User: The target is a DUF2147 domain-containing protein from Sphingomonadaceae.

Target sequence: MNRKLLTKTMAVMLAALALSPAASQAQSVNTDGDHNAGQVMGTWINPRGTVKVQTGDCGTNLCGRVVWAAPAAEADARGSGVGQLIGTELLRDYRAAGTGHYQGTVYVPDMGRTFYSTIDQRDPNDIRISGCILGGLLCKSQDWHRV

Starting binder sequence: DEHERLYRLRAQMSEEQLERVLRRLADALGIEYEELMDGAFPDTEEARAALREVLAEEQEAAQ

This is the structural model for those sequences.
């Protein structure tokens, strides 16, 4: 077993083992006042505090792009052949699939692959992003917090 | 849509059923169960077909 392989899998699929509780976050009361897309829009930080993703509209679908990453996360991405982590579209083509529930794909730089993914809005400042293998049968989740 | 069905199907499966499916899938793909659990699932049509076959067998056994 290789530590690198284990680390990559956990970072992608389920770095959510230890969830960052940093729950109290500045909330944008600038609600868009719109449909569900308004609450899922924002800038979100992962549980480890190493990556920030900004969600937005990409046509009729939701997407998310890295807007900040800690130096270690950038180094890991370069070691996996990504080149530049900031600017990378991690969350791709999500569409609404129920109240506060979205489905799409997540790009995982360490593996160079995309996976089926869901986003669940837990409250205005917390979303749960799941990445799945086996078509959606085996999923791992991370709780991201609004910043 | 098929991904969402499998996502919901997972919620209906017991841990024992899931482990059984995963072990049979690993056998069908010729990889170790631990490698599959670490995300070493190949993104090939053969792997997807194997998954469909194993799931069909599991559902047939469960009725």
């Amino acid at each position: 077993m290789n530590r690198k392989l284990l680390t990559k899998t956990m970072a992608v699929m389920l770095a959510a083992l230890a969830l960052s509780p940093a729950a109290s976050q500045a909330q944008s009361v600038n609600t868009d006042g719109d449909h569900n897309a308004g609450q899922v829009m924002g800038t979100w930080i992962n549980p480890r505090g190493t990556v920030k993703v900004q969600t937005g509209d990409c046509g009729t679908n939701l997407c998310g792009r890295v807007v900040w990453a800690a130096p270690a996360a950038e180094a890991d991405a370069r070691g996996s052949g990504v080149g530049q982590l900031i600017g990378t579209e991690l969350l791709r083509d999500y569409r609404a699939a129920g109240t506060g529930h979205y489905q799409g794909t997540v790009y995982v730089p360490d593996m160079g692959r995309t996976f089926y993914s869901t986003i669940d809005q837990r409250d205005p400042n917390d979303i749960r992003i799941s990445g799945c293998i086996l078509g959606g049968l085996l999923c791992k989740s991370q709780d991201w917090h609004r910043v | 849509d098929e991904h969402e069905r499998l996502y919901r199907l997972r919620a209906q499966m017991s841990e024992e059923q899931l482990e059984r499916v995963l072990r049979r899938l690993a056998d069908a793909l010729g990889i170790e169960y631990e490698e599959l659990m670490d995300g070493a699932f190949p993104d090939t049509e053969e792997a997807r077909a194997a998954l469909r076959e194993v799931l069909a067998e599991e559902q047939e056994a469960a009725q």

Model: All structures and binding effects here are computed rather than measured, so they may be mistaken.

User: Is Leu6Ile in the binder's first helix an upgrade?

Model: Yes, a predicted upgrade, and it becomes the parent sequence. Leu6 meets only target Gly135, whereas Ile6, in a shifted pose, also reaches Gly136 and Leu137. Its branched shape may fit this glycine-rich loop better.

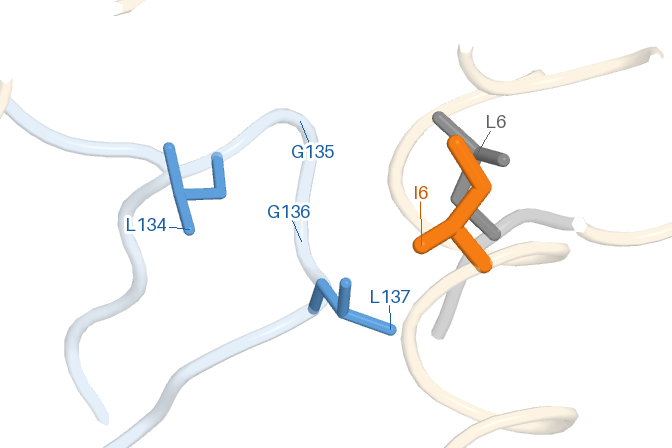
Leu6Ile by target Gly135 to Leu137, with the old side chain gray, the new orange and the target blue. Only one of the repeated predictions is pictured each time, with dashes for its possible hydrogen bonds; some don't hold up in repeat predictions, and the text doesn't count them.

User: Does Phe41Val improve binding, or is it a liability?

Model: Neither; it's predicted to be neutral, so Phe41 stays. Both loop residues contact target Leu134, suggesting the ring is dispensable.

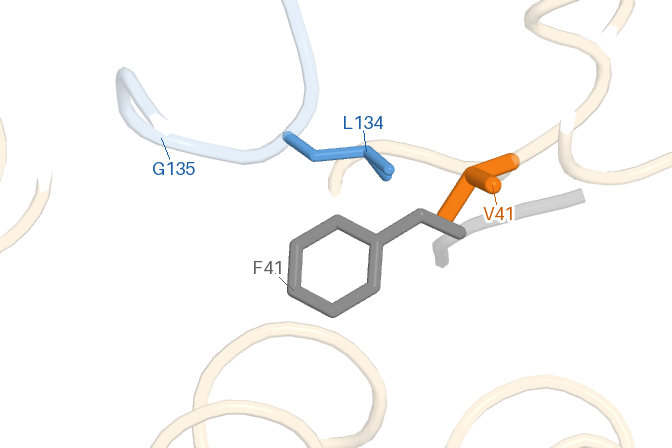
Phe41Val near target Leu134 and Gly135.

User: If the parent sequence acquires Ile6Thr, which way does binding move?

Model: Sharply downward, most likely, with no reliable pose. Threonine branches like isoleucine but is smaller and polar, probably a poor match for target Gly135 to Leu137.

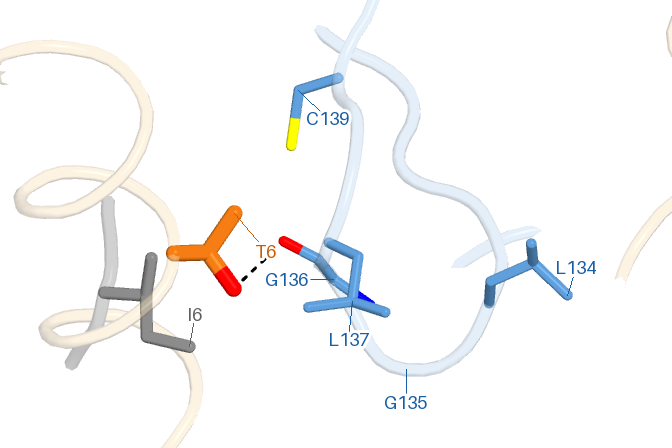
Ile6Thr beside the target's Leu134 to Leu137 stretch.

User: Is Gly39Tyr an upgrade?

Model: Yes, a predicted upgrade, and it is kept. This loop glycine has no stable contact. As the pose shifts, tyrosine nestles among target Met13, Phe115, Ile133, Leu138 and Lys140. It hydrogen-bonds to the backbone of target Gly131, Leu138 and Lys140, while its own backbone bonds to Arg113. A ring with a polar tip seems well suited to this greasy site with available backbone groups.

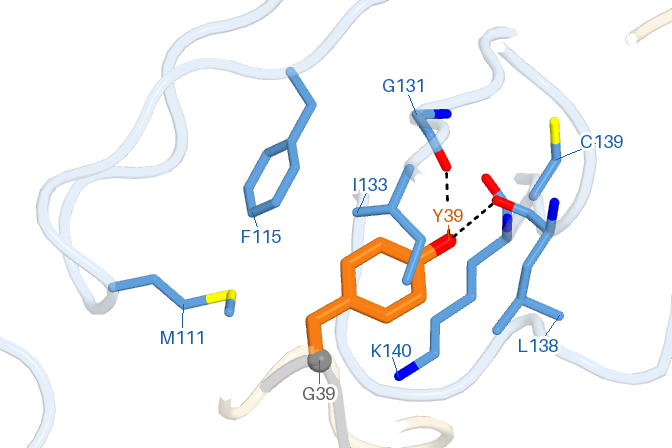
Gly39Tyr among target Phe115, Ile133, Leu138 and Lys140.

User: Do Ala11Gln, Met13Glu and Leu18Arg together help or hurt?

Model: They're a major predicted liability, leaving no dependable pose. In the parent sequence, Ala11 has no steady contact, while binder Met13 grazes target Leu137 and Leu18 rests against it. Charges beside that leucine may be costly, though no replacement is isolated.

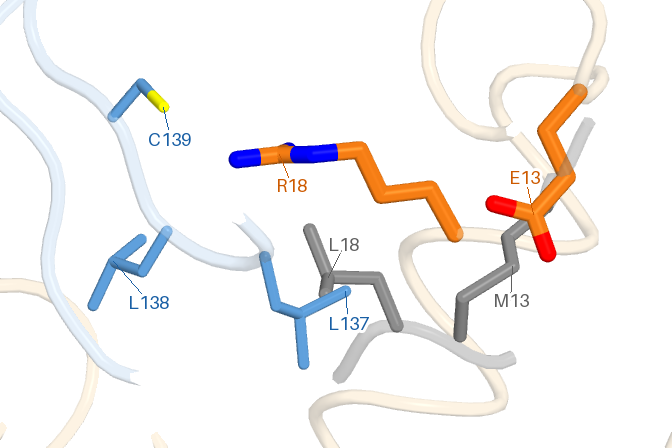
Leu18Arg and Met13Glu near target Leu137 and Leu138.

User: Where would Tyr39Ala with Phe41Glu take binding?

Model: Downward, most likely. Ala39 loses the tyrosine's whole network. Glu41 keeps target Leu134 but loses Ile133 and the backbone bond to Arg113. Losing tyrosine is a plausible cause, though glutamate may contribute.

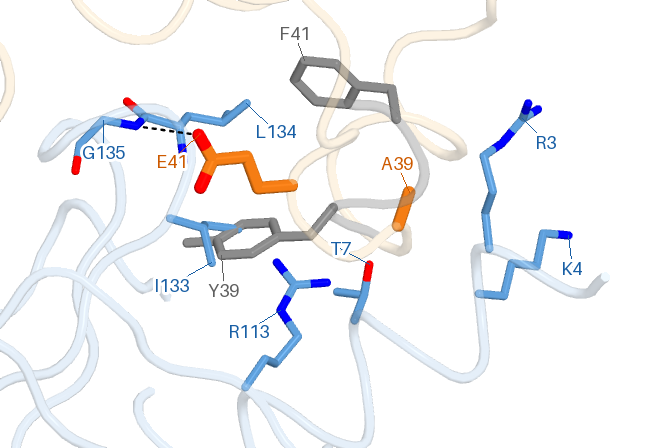
Tyr39Ala and Phe41Glu near target Arg113, Ile133 and Leu134.

User: Is Leu25Trp with Arg48Leu an upgrade?

Model: No, a large predicted downgrade, without a trustworthy pose. Leu25, in the second helix, normally meets target Leu134, and Arg48, in the fourth, skims Gly135. Tryptophan may be too bulky, but either replacement could be responsible.

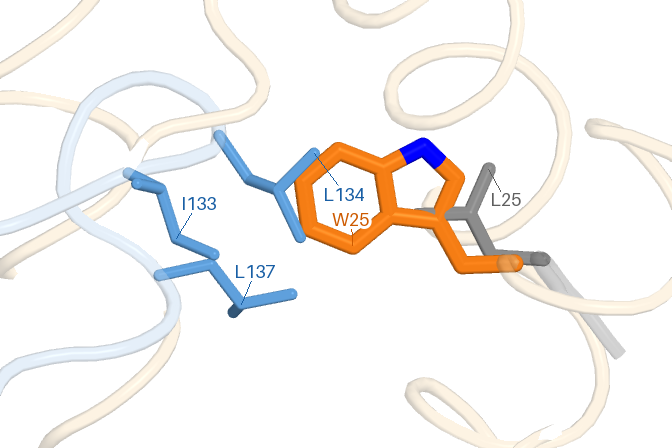
Leu25Trp near target Ile133, Leu134 and Leu137.

User: Is Arg10His with Met37Ala an improvement or a liability?

Model: A severe predicted liability, with no convincing placement. Arg10 lies against target Leu137, while Met37, in the third helix, contacts Leu138 and bonds through its backbone to Lys140. Shortening both side chains probably removes useful nonpolar contact.

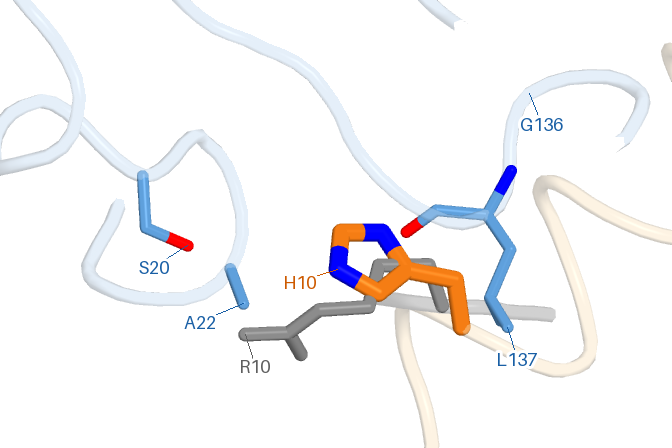
Arg10His near target Gly136 and Leu137.

User: Suppose the parent sequence acquires Tyr7Phe and Tyr39Gly. Which way does binding go?

Model: Far downward, most likely, and the pose becomes uncertain. Gly39 forfeits the tyrosine's network, yet the earlier Ile6 design holds a pose with Gly39 and differs only at position 7. That suggests Tyr7's hydroxyl matters, although it has no steady contact in the current parent sequence.

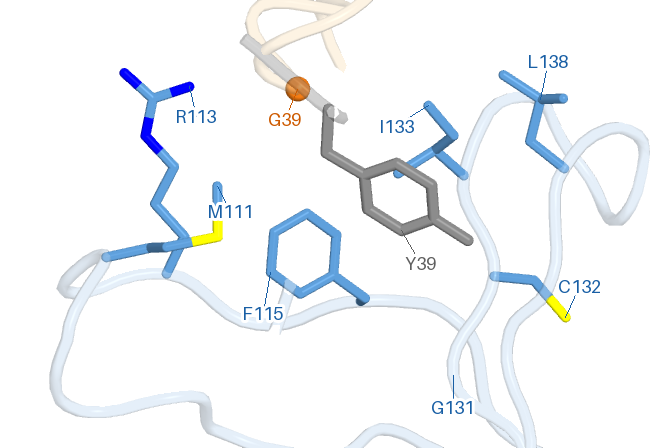
Tyr39Gly near target Phe115, Ile133 and Leu138.

User: Is Asp38Trp an upgrade?

Model: No, a predicted downgrade. Asp38, in the third helix, brushes target Arg3, Met111 and Lys140; tryptophan only brushes Arg3 and Thr7. Neighboring Tyr39 loses target Phe115 and its bond to Arg113, so the bulk may disturb its seating.

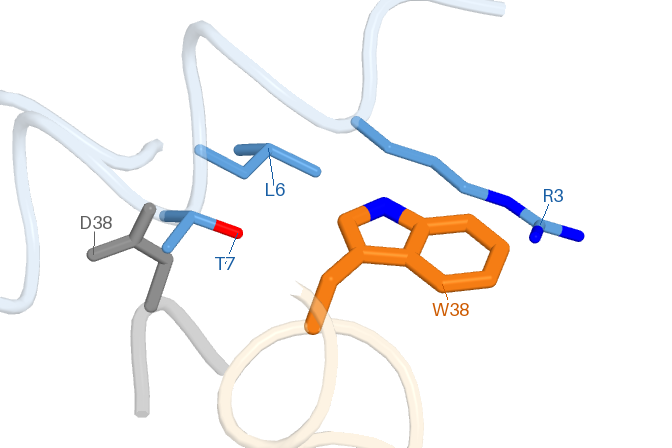
Asp38Trp near target Arg3, Leu6 and Thr7.

User: Does Phe41Ile help or hurt?

Model: Neither; it's predicted to be neutral and is not kept. Isoleucine retains target Ile133 and Leu134 but loses the backbone bond to Arg113. Again, a smaller hydrophobic residue seems sufficient.

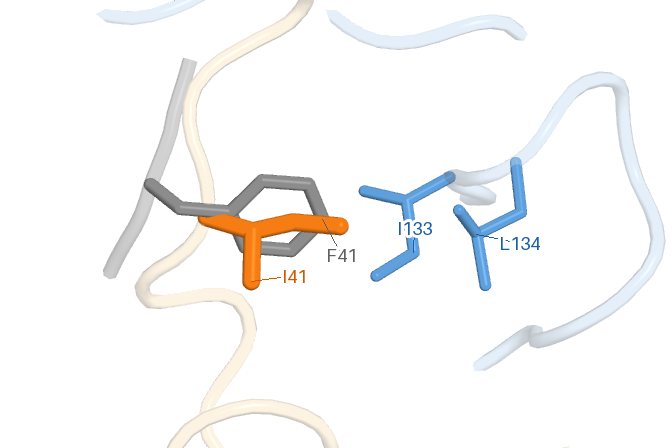
Phe41Ile beside target Ile133 and Leu134.

User: Which way would Arg8Glu move binding?

Model: Probably nowhere, so Arg8 stays. Neither residue at this first-helix position steadily contacts the target, which may explain why reversing the charge matters little.

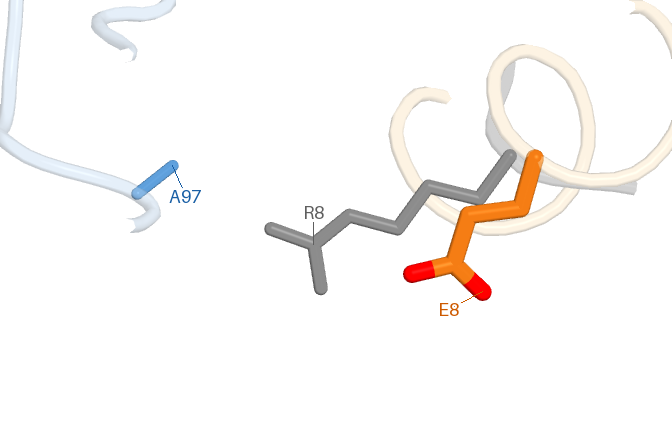
Arg8Glu near target Ala97.

User: Is Leu36Gln with Asp38Asn an upgrade?

Model: Yes, a predicted upgrade, and both enter the parent sequence. Gln36 trades faint contacts with target Ile133, Leu134 and Leu138 for one with Thr7. Asn38 settles against target Leu138, perhaps more easily without a charge. The pose shifts, bringing binder Leu18 and Leu22 onto that leucine as Met37 lets go. Neither replacement can take sole credit.

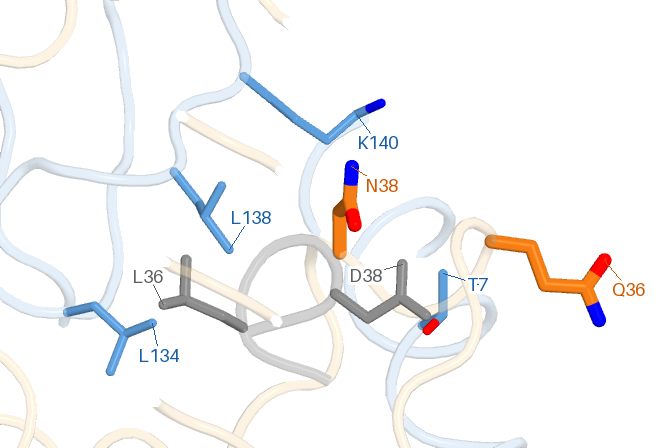
Asp38Asn and Leu36Gln near target Thr7, Leu138 and Lys140.

User: Do His3Asn, Gln36Leu and Phe41Val improve binding, or are they a liability?

Model: They improve predicted binding and are carried forward. Asn3, in the first helix, keeps histidine's contacts with target Tyr116 and Gly135. Leu36 regains its light contacts, and Val41 trades target Leu134 for a backbone bond to Arg113. In the shifted pose, Met37 recovers target Leu138 and Lys140. The gain belongs to the combination, though it shows Gln36 is not essential.

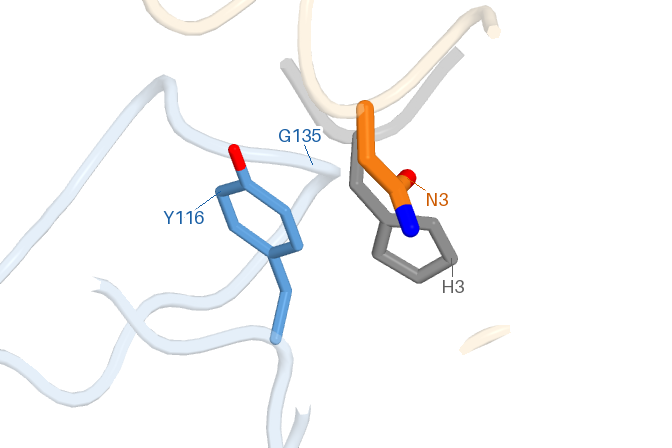
His3Asn beside target Tyr116 and Gly135.

User: What direction does binding take with Glu4Pro, Leu22Phe and Leu36Asn?

Model: Steeply downward, most likely, with no credible pose. In the parent sequence, Glu4 meets target Gln103, Leu22 meets Leu137, and Leu36 grazes the nearby hydrophobic residues. Proline could disrupt the first helix or phenylalanine crowd the interface, but their effects can't be separated from asparagine's.

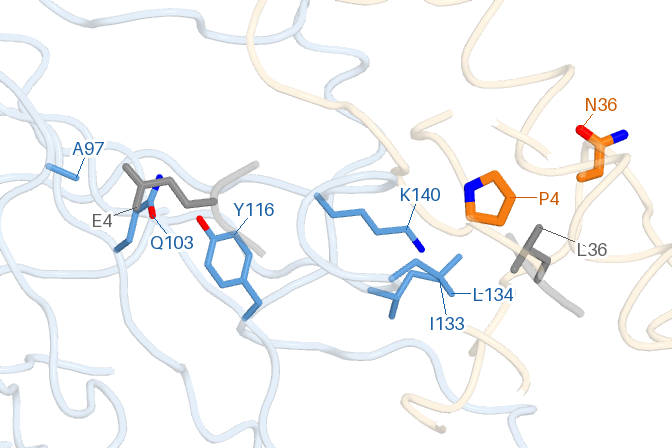
Glu4Pro and Leu36Asn with target Gln103, Ile133 and Leu134.

User: Is Glu4Lys with Pro42Asn an upgrade?

Model: No, a large predicted downgrade. Lys4 loses target Gln103, while loop position 42 still just grazes Arg113. The pose shifts, and Tyr7 loses target His101 and Thr118. Either the charge reversal or a looser loop might be responsible.

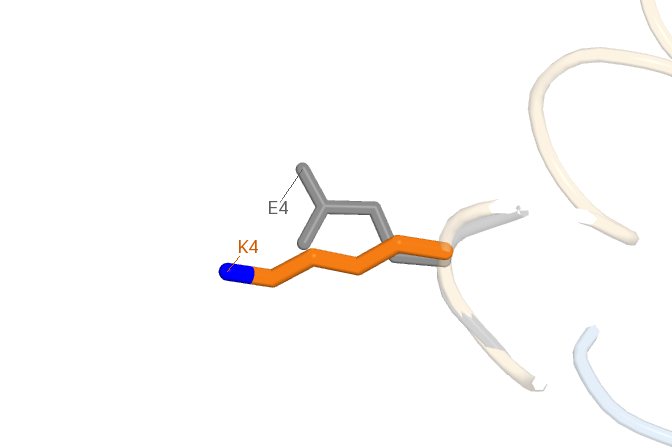
Glu4Lys, with the old binder laid onto the new pose.

User: Do Ala11Lys, Arg24Lys and Ala47Leu help or hurt?

Model: They improve predicted binding and join the parent sequence. Positions 11 and 24 have no stable contact before or after. Leu47, in the fourth helix, reaches target Leu134 where alanine does not, and Leu36 closes on it too. Fuller hydrophobic coverage is a plausible explanation, though Leu47 isn't tested alone.

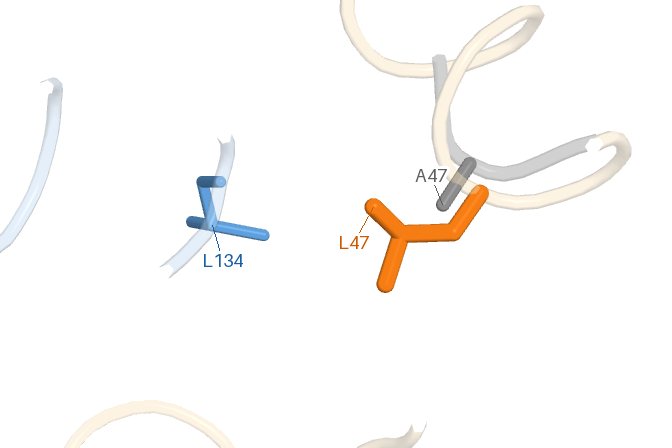
Ala47Leu beside target Leu134.

User: If the parent sequence acquires Leu22Met, where does binding go?

Model: Far downward, most likely. Leu22, in the second helix, lightly touches target Leu134, Leu137 and Leu138. Methionine presses against Leu134, but Leu36 loses that contact and Met37 loses its bond to target Lys140. The longer side chain may displace its neighbors.

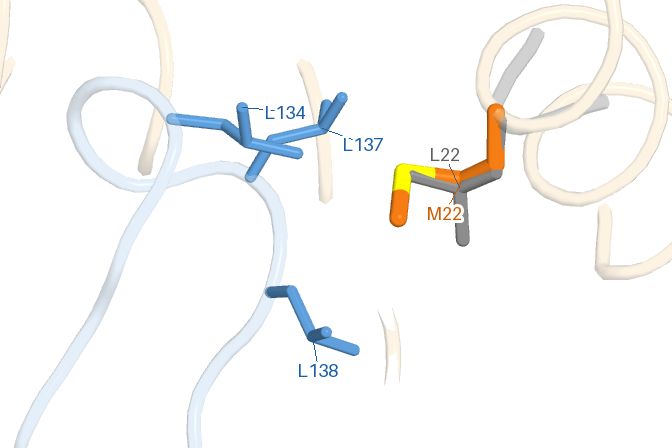
Leu22Met near target Leu134, Leu137 and Leu138.

User: Which design is best overall, and what does this target want?

Model: The variant that adds Lys11, Lys24 and Leu47 is best, with a confidently modelled interface and far better predicted binding than the start. It also carries Asn3, Ile6, Asn38, Tyr39 and Val41.

Final sequence: DENERIYRLRKQMSEEQLERVLRKLADALGIEYEELMNYAVPDTEELRAALREVLAEEQEAAQ

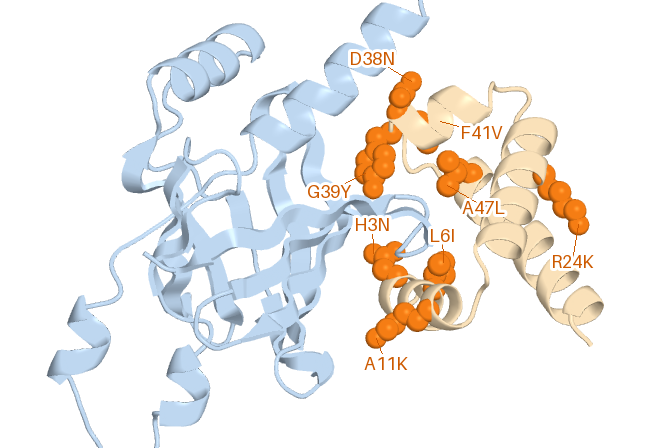
The final complex, with the target pale blue, the binder pale orange and side chains that differ from the start as orange spheres.

The predictions favor hydrophobic coverage of the target's Ile133 to Leu138 stretch. Binder Leu25, Leu36, Leu47 and Leu51 surround target Leu134. Binder Ile6, Met13, Leu18 and the long side chain of Arg10 cover target Leu137, and Met37 meets target Leu138.

They also favor tyrosine at binder position 39, for both ring contacts and hydrogen bonds, and at position 7, against target His101, Tyr116 and Thr118. Binder Glu4, beside target Gln103, appears worth keeping. Position 41 tolerates several hydrophobic side chains, and position 8 either charge.

The replacements most clearly disfavored are threonine at binder position 6, methionine at 22 and tryptophan at 38. Evidence from combined replacements also cautions against charges at 13 and 18, bulk at 25, shorter side chains at 10 and 37, and proline or lysine at 4.